# Designing an antibody for a carrier protein's helical face

How does an antibody grip a surface that is mostly hydrocarbon but has polar groups in its midst? That is the problem posed by this site on a carrier domain-containing protein from Alteromonadaceae. Its helices and loops present leucine, isoleucine, valine and methionine beside a serine and acidic side chains. Covering nonpolar groups is generally favorable, while burying polar ones without a partner is costly.

Target sequence: MEYNQQLKNVLSEILNIDTSNFMHSTKLLGELSELDSMSIVLLLIEIEKRFSLEIDIADLEAKHFETFGNLASFIKNPLTV

Starting antibody Fv: VH: QVQLQESGPGLVAPSQSLSITCTVSGFSLTTGFVNWVRQPPGKGLEWLGMITSSGSTLYNSALKSRLSISKDNSKSQVFLKMNSLHTDDTARYYCARQDGDAIDYWGQGTTVTVSS VL: DIVLTQSPASLSASVGETVTITCRASGNVMDFFAWYQQKQGKSPQLLVYYANKLADGVPSRFSGSGSGTQYSLKINSLQPDDFGSYYCQHDLFKFTFGGGTKLEIK

Predicted starting complex, target first:
């Protein structure tokens, strides 16, 4: 819940869009024109800062950004072993 | 008319550092991203990293410990530094603009040879 | 980490022929995929972005296609100026290039 609201806030700030109605099934990459190759880099950087994460770009795949739910799950459980 | 031009040292000894300057015109570094790409002689392209419009950086994971990218928006310059050079770092080095989903303008490149 | 396997590594063709160069990604890249041409001694030039969109000034005899993990560049009616190297690229988060295809005159 808290993670989901923080992620909505980050998306709204970086993309300059209204995210108040985002659900786990809300499509992001490939659907939102605001989310392109440039803005996704800015989004990644802000996610690392806001959630205090260290994300290796070698572990990132497009599927992690397909839906709000996928992105929220990735943030809660990044592929660090 | 968007243009990028690289300026580098030409010849550098192993274990030293490489510094290359990319001078841009026709766009603002506050709105565009700049990528660095290299190409060893007779080989393919390798992405090194980027600097965003806000000044944040992202690096090729294999090279991250040796790379630093910075810029001076007021001078329209982007800087690449690479430490601890090996002969395998011999390559043509390019800076290139990213706009949206595309790297659409490339500099002519500068050749750096790492040799004793 | 996404790996791009570009094929063929080299190709000989005559002026007027149609050729296809392919690139396979190790995972779904969601059409964040580009193609570049590099003539001998020159900088790369963008041909195609977002899988199938032509860059400004690129002749319509070039076309990109594909989805998911499989992408292709097609060059219809080869011209003398088309010979050189071609690179595929995944351009999301990081820029991973394929190994290149050298297109030579037969």
């Amino acid at each position: 819940m808290e993670y989901n609201q923080q992620l909505k806030n980050v998306l709204s700030e970086i993309l300059n869009i209204d995210t108040s109605n985002f659900m786990h099934s809300t499509k992001l990459l490939g659907e939102l024109s605001e989310l392109d190759s440039m803005s996704i880099v800015l989004l990644l950087i802000e996610i690392e800062k806001r959630f205090s994460l260290e994300i290796d770009i070698a572990d990132l795949e497009a599927k992690h950004f397909e839906t709000f739910g996928n992105l929220a799950s990735f943030i809660k459980n990044p592929l660090t072993v | 008319q968007v243009q990028l031009q690289e300026s580098g040292p030409g010849l550098v000894a192993p274990s030293q550092s490489l510094s290359i300057t990319c001078t841009v015109s026709g766009f603002s570094l506050t709105t565009g991203f700049v990528n660095w790409v290299r190409q060893p002689p007779g080989k393919g392209l390798e992405w090194l990293g980027m600097i965003t419009s806000s000044g944040s950086t992202l690096y090729n994971s294999a090279l991250k410990s040796r790379l630093s990218i910075s810029k001076d928006n007021s001078k329209s310059q982007v800087f690449l530094k690479m430490n601890s050079l090996h002969t395998d770092d011999t390559a043509r080095y390019y800076c290139a603009r990213q706009d949206g989903d595309a790297i659409d303008y490339w500099g002519q490149g500068t050749t750096v040879t790492v040799s004793s | 980490d996404i790996v791009l396997t570009q094929s063929p590594a080299s190709l000989s063709a005559s002026v007027g022929e149609t050729v296809t160069i392919t690139c396979r990604a190790s995972g779904n890249v969601m059409d964040f995929f580009a193609w570049y041409q590099q003539k001998q001694g020159k900088s790369p030039q963008l041909l195609v972005y977002y899988a199938n969109k032509l860059a400004d000034g690129v002749p319509s005899r070039f076309s990109g296609s594909g989805s998911g993990t499989q992408y292709s560049l097609k060059i219809n009616s080869l011209q003398p100026d088309d010979f050189g190297s071609y690179y595929c690229q995944h351009d999301l988060f990081k820029f991973t290039f394929g190994g290149g295809t050298k297109l030579e005159i037969k």

All structures and binding effects here come from computation, with no experimental measurement behind them. Residues are numbered sequentially along each chain, without an antibody numbering scheme. Each mutant is compared with the template, the highest-ranked design at that point. The CDRs are the antibody's binding loops.

## Heavy-chain L58W and G100T, light-chain N28F

What happens when side chains grow in CDR-H2, CDR-H3 and CDR-L1 together?

Result: Predicted binding is weaker, and the template stays. Heavy-chain W58 keeps leucine's contacts with target V41 and I57 and adds L44. Heavy-chain T100 now meets target D36, while light-chain F28 remains peripheral. However, heavy-chain D101 and light-chain D91 lose their hydrogen bonds to target S37. That may outweigh the added packing, though no single edit can be blamed.

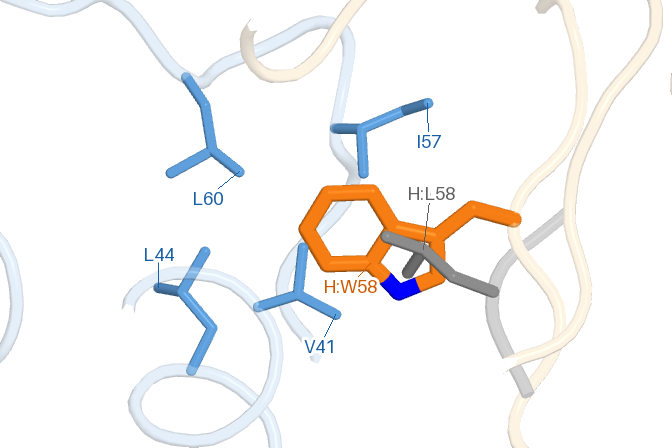
Heavy-chain L58W beside target V41, L44 and I57, with the old side chain gray, the new one orange and target residues blue. These views use one predicted model apiece and draw its polar contacts as dashes; the text follows the consensus of the predictions, so the two can differ.

## Light-chain F93G

What does removing this CDR-L3 ring do?

Result: The edit is predicted to weaken binding and is dropped. Phenylalanine lies against target I40, L60, E61 and F65, whereas glycine only grazes V41 and I57. A new backbone hydrogen bond between heavy-chain G100 and target M38 apparently cannot repay the lost nonpolar contact.

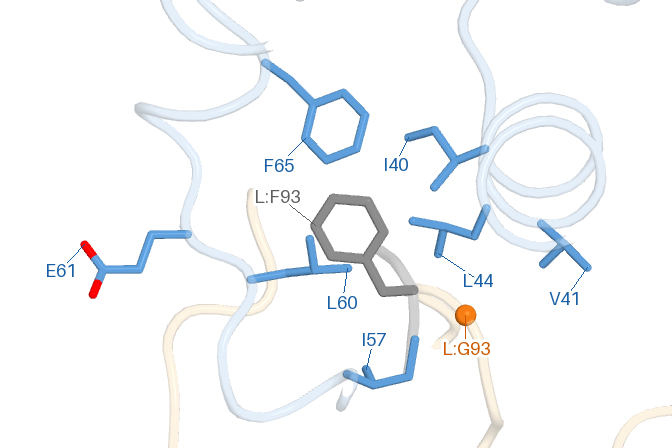
Light-chain F93G with target I40, L60, E61 and F65.

## Heavy-chain S56R and L58V, light-chain D91Q

How do an added positive charge, a shorter hydrophobe and a neutralized acid combine?

Result: Predicted binding is about the same, so the template stands. Heavy-chain R56 touches target I45 as serine does, and heavy-chain V58 keeps target I57 but loses V41. Light-chain Q91 preserves the hydrogen bond to target S37, which uses the antibody's backbone and so need not depend on aspartate.

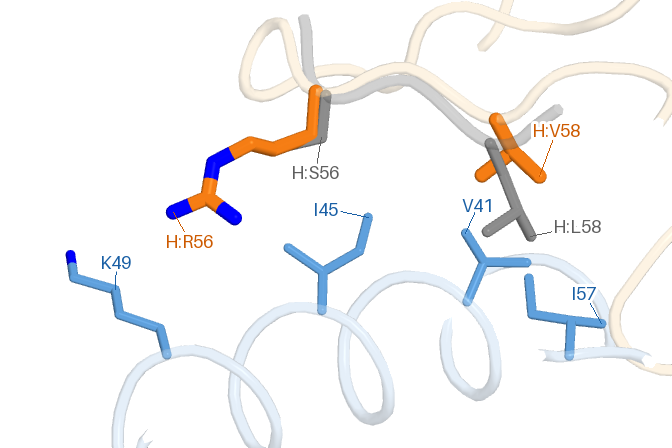
Heavy-chain S56R and L58V near target V41, I45 and I57.

## Light-chain L92K

Can lysine stand in for leucine in CDR-L3?

Result: The calculation strongly disfavors this mutant, which is discarded. Leucine nestles among target L29, I40 and A62, a nonpolar setting that probably offers a charge little compensation for leaving water. The mutant cannot be placed reliably on the target, so its contacts are unknown.

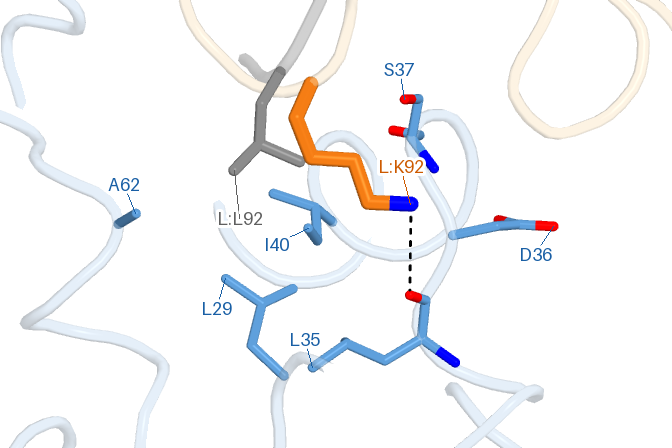
Light-chain L92K with target L29, I40 and A62.

## Heavy-chain A102K

What follows from putting lysine in CDR-H3?

Result: The edit is expected to enhance affinity, and this mutant becomes the template. Neither alanine nor lysine touches the target consistently, so contacts do not explain the gain. An effect on loop shape or overall charge is possible.

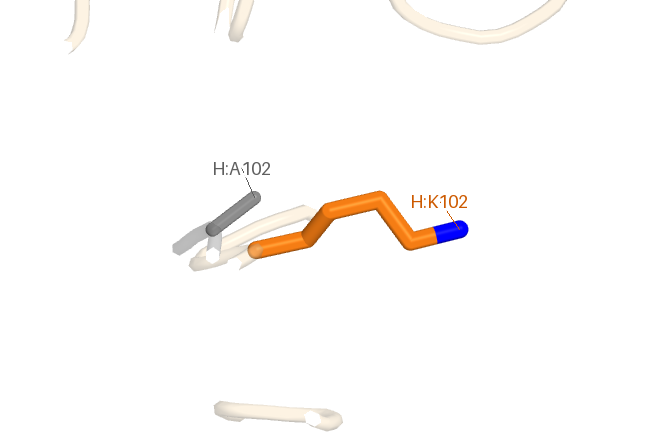
Heavy-chain A102K, with no target residue close enough to draw.

## Heavy-chain F33R

Can arginine take over from an aromatic ring in CDR-H1?

Result: Predicted binding is much weaker, and phenylalanine stays. Its ring covers target M38, V41 and L42, a hydrophobic helical patch with no acid to pair with arginine. That mismatch is the likely cause, although the mutant yields no dependable binding geometry to inspect.

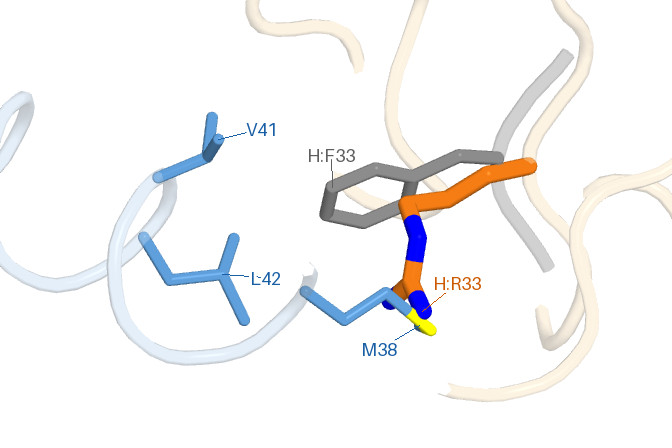
Heavy-chain F33R, overlaid on the template's pose, with target M38, V41 and L42.

## Heavy-chain F33M and D99L, light-chain F93K

What if two rings become flexible chains and a CDR-H3 acid becomes leucine?

Result: The combination is expected to reduce affinity sharply and is set aside. Heavy-chain M33 retains only target M38, and heavy-chain position 99 stays marginal. Light-chain K93 leaves target I40, L60 and F65 for L44 and I57, forming a salt bridge with E48 and a hydrogen bond to the I55 backbone. These new bonds seem a poor exchange for the rings' packing, but the edits' shares cannot be separated.

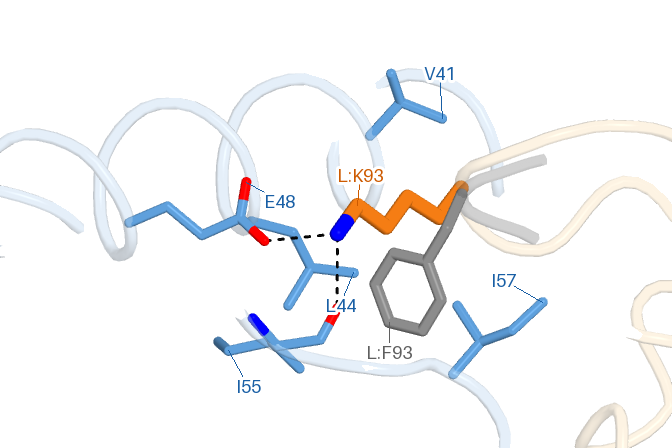
Light-chain F93K near target L44, E48, I55 and I57, with the template overlaid on the mutant's pose.

## Light-chain Y50S

Does the size of this CDR-L2 side chain matter?

Result: Predicted affinity hardly moves, and the edit is not kept. Tyrosine only brushes target G30 and serine makes no lasting contact, so there seems to be little to lose.

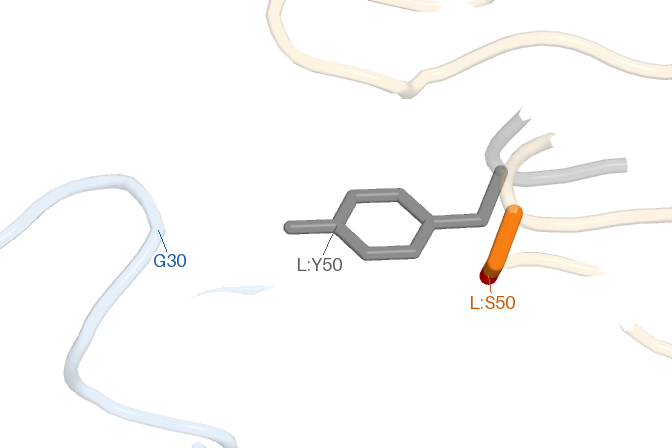
Light-chain Y50S near target G30.

## Heavy-chain T31W

What does a large ring do at this CDR-H1 position?

Result: The calculation is essentially indifferent, leaving the template unchanged. Tryptophan, like threonine, merely skims target M38. Extra hydrophobic surface presumably helps only if it reaches something to cover.

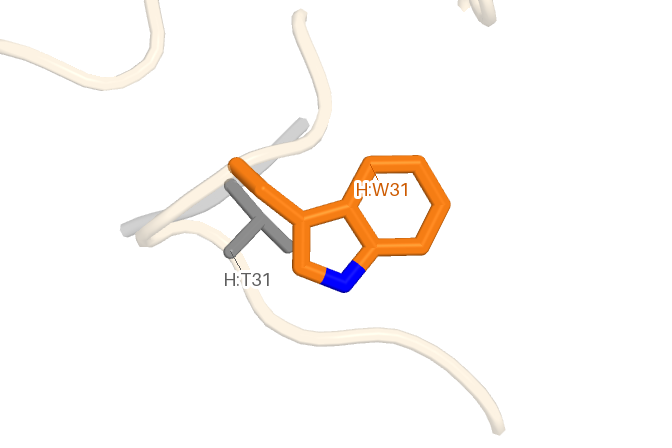
Heavy-chain T31W, with no target residue within drawing range.

## Heavy-chain L58K and D99S, light-chain F32Y

How do polar replacements in CDR-H2, CDR-H3 and CDR-L1 fare together?

Result: Predicted binding is similar, and none is adopted. Heavy-chain K58 trades target V41 for L44 and I45, keeps I57 and forms a salt bridge with E48. Heavy-chain S99 remains peripheral. Light-chain Y32 adds contact with target I40 and a hydrogen bond to the L35 backbone, while light-chain M30 loses target A62 and E66. Gains and losses may cancel.

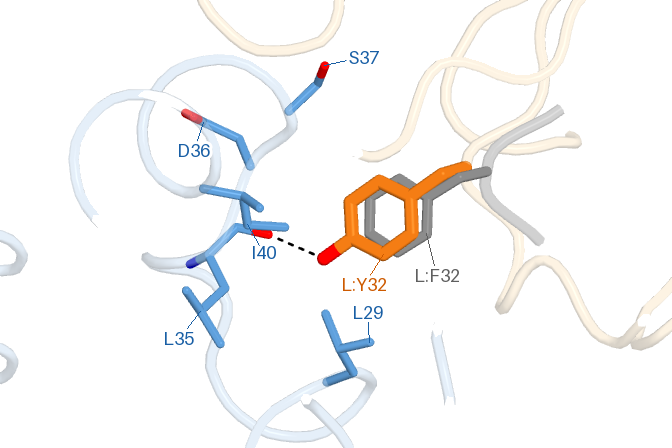
Light-chain F32Y with target L29, L35, D36, S37 and I40.

## Light-chain L92F

How does a larger hydrophobe compare with leucine here?

Result: The edit is disfavored by the calculation, so leucine remains. Phenylalanine keeps target L29, I40 and A62 and also reaches E61 and F65. Around target S37, though, light-chain F32 loses contact and a hydrogen bond passes from heavy-chain Q98 to D101. Taken with the lysine mutant, this suggests that shape matters here as well as hydrophobicity.

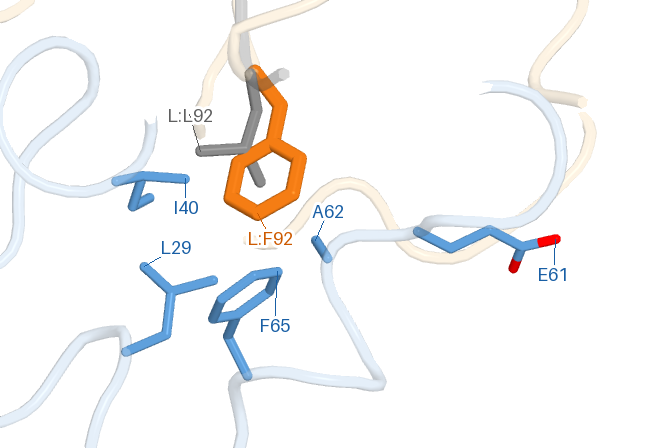
Light-chain L92F among target L29, I40, E61, A62 and F65.

## Heavy-chain S53Y

What comes of exchanging a CDR-H2 serine for tyrosine?

Result: Affinity is expected to stay about level, and the template is retained. Serine scarcely reaches target L42, while tyrosine rests against both M38 and L42. Heavy-chain F33 already contacts those residues, which may limit the benefit.

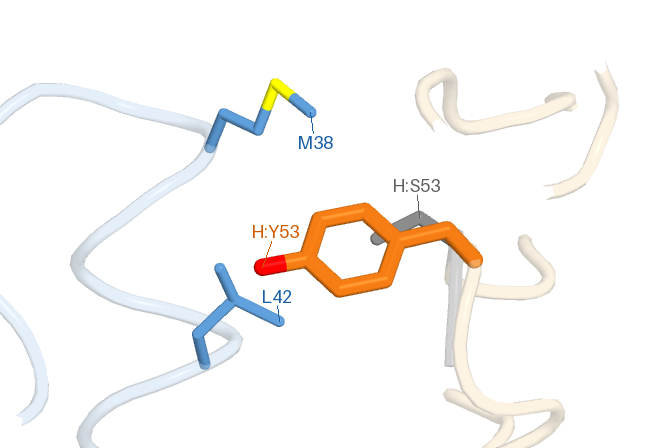
Heavy-chain S53Y beside target M38 and L42.

## Light-chain F93S

Can a small polar side chain serve at this CDR-L3 position?

Result: The edit is predicted to weaken binding greatly and is rejected. Serine touches target I57 but gives up the ring's contacts with I40, L60 and F65, and neighboring light-chain L92 loses target L29. Like glycine, serine is probably too small to cover this patch.

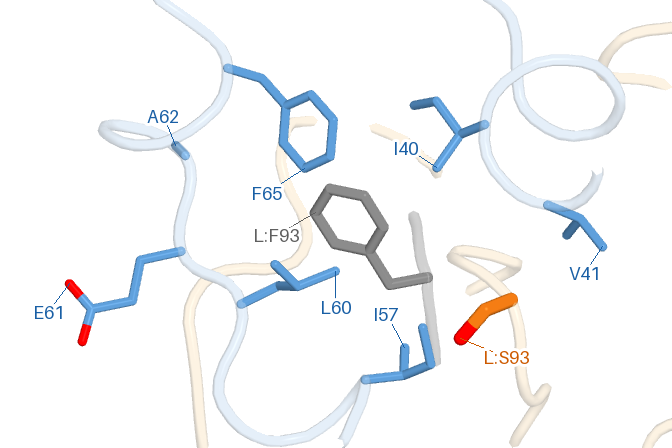
Light-chain F93S with target I40, I57, L60 and F65.

## Heavy-chain S54Q, light-chain M30V and F32Y

What happens when a longer CDR-H2 side chain accompanies a shorter hydrophobe and an added hydroxyl in CDR-L1?

Result: Predicted binding is stronger, and all three edits enter the template. Heavy-chain Q54 settles against target L42, which serine hardly reaches. Light-chain V30 keeps target L29 but releases A62 and E66. Light-chain Y32 again adds target I40 and the hydrogen bond to the L35 backbone. Heavy-chain D101 also loses a close like-charge approach to target D36. This mutant cannot show which edit matters most.

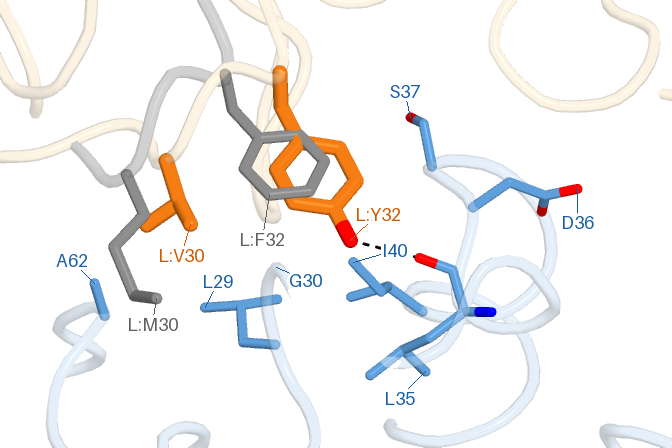
Light-chain F32Y and M30V near target L29, L35, D36 and I40.

## Light-chain D91N

Does the charge on this CDR-L3 residue matter?

Result: The calculation finds little difference, and aspartate stays. Asparagine preserves both the packing against target S37 and the backbone hydrogen bond to it. As with glutamine earlier, the charge appears dispensable.

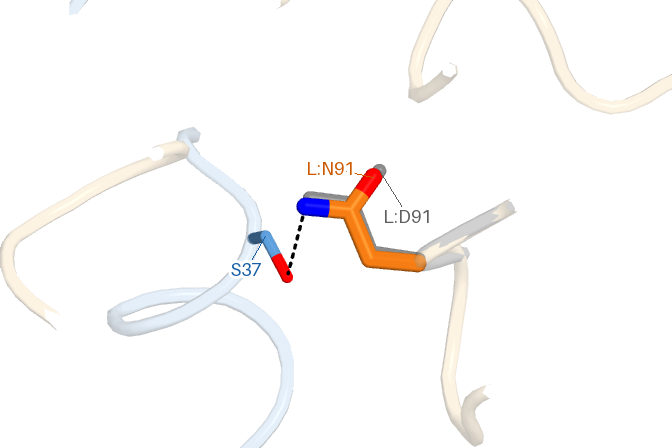
Light-chain D91N beside target S37.

## Light-chain F93G in the updated template

How does glycine fare now that the surrounding loops have changed?

Result: It is expected to reduce affinity severely and is not carried forward. The ring's contacts with target I40, L60, E61 and F65 give way to glancing ones, and light-chain D91 no longer presses against target S37. The intervening edits evidently provide no substitute for the ring.

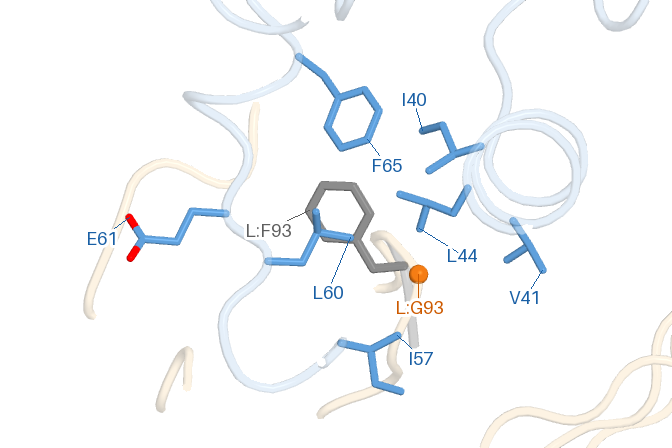
Light-chain F93G in the updated template, with target I40, L60, E61 and F65.

## Light-chain Y32F

What does removing only the tyrosine hydroxyl do?

Result: Predicted binding is nearly unchanged, and the template keeps tyrosine. Phenylalanine loses the hydrogen bond to the target L35 backbone but still meets L29, D36, S37 and I40. The hydroxyl therefore seems to add little, which points toward heavy-chain S54Q, light-chain M30V or both for the earlier gain.

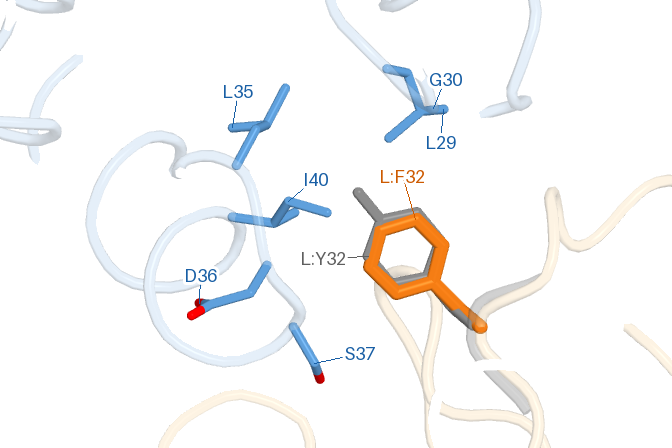
Light-chain Y32F with target L29, L35, D36, S37 and I40.

## Light-chain F95I

What if a branched side chain replaces this CDR-L3 ring?

Result: The edit is favored by the calculation and joins the template. Phenylalanine only grazes target S37, and isoleucine has no persistent target contact. Elsewhere, light-chain F93 gains target L44 and heavy-chain Q98 gains target M38, while heavy-chain G100 loses its backbone hydrogen bond to M38. The benefit may be indirect, through repositioned loops.

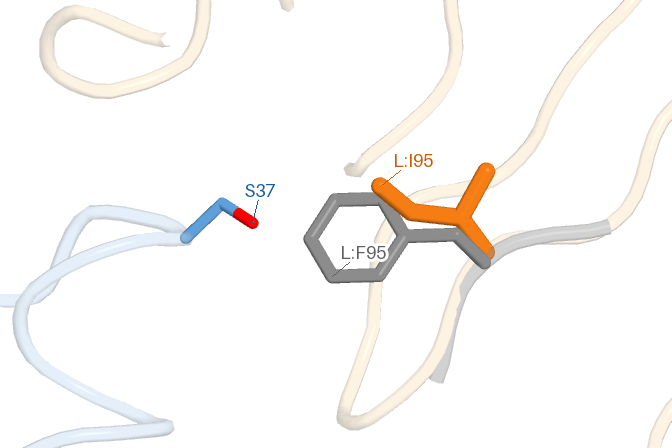
Light-chain F95I near target S37.

## The resulting design

The best design overall carries heavy-chain S54Q and A102K with light-chain M30V, F32Y and F95I. Its predicted binding is much stronger than that of the starting antibody, and its interface is modelled with confidence.

Final sequence: VH: QVQLQESGPGLVAPSQSLSITCTVSGFSLTTGFVNWVRQPPGKGLEWLGMITSQGSTLYNSALKSRLSISKDNSKSQVFLKMNSLHTDDTARYYCARQDGDKIDYWGQGTTVTVSS VL: DIVLTQSPASLSASVGETVTITCRASGNVVDYFAWYQQKQGKSPQLLVYYANKLADGVPSRFSGSGSGTQYSLKINSLQPDDFGSYYCQHDLFKITFGGGTKLEIK

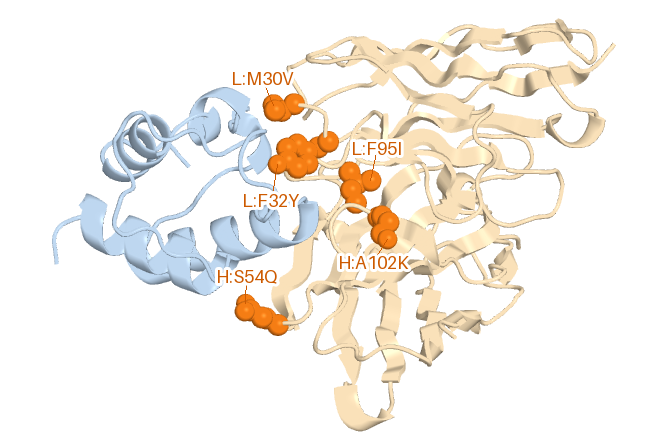
The whole final complex, with the target pale blue, the antibody pale orange and side chains that differ from the start as orange spheres.

## What this target wants

The predictions favor a hydrophobic core built on three positions. Heavy-chain F33 covers target M38, V41 and L42, light-chain F93 covers target I40, L44, L60 and F65, and light-chain L92 fits against target L29 and A62. Phenylalanine suits the first two and leucine the third. The calculations argue against charges at these positions, a small residue at light-chain 93 or a ring at light-chain 92.

Beside this core, the favored designs hydrogen-bond to target S37 through heavy-chain Q98 and D101 and light-chain position 91, where either an acid or an amide serves. Either phenylalanine or tyrosine suits light-chain 32. Heavy-chain Q54 and light-chain V30 are favored together, though neither is tested alone.

Added bulk at heavy-chain 31 or 53 brings no predicted gain, and neither mutant with a salt bridge to target E48 improves on its template. The predictions instead favor preserving the core while tuning residues with little or no target contact, as with lysine at heavy-chain 102 and isoleucine at light-chain 95.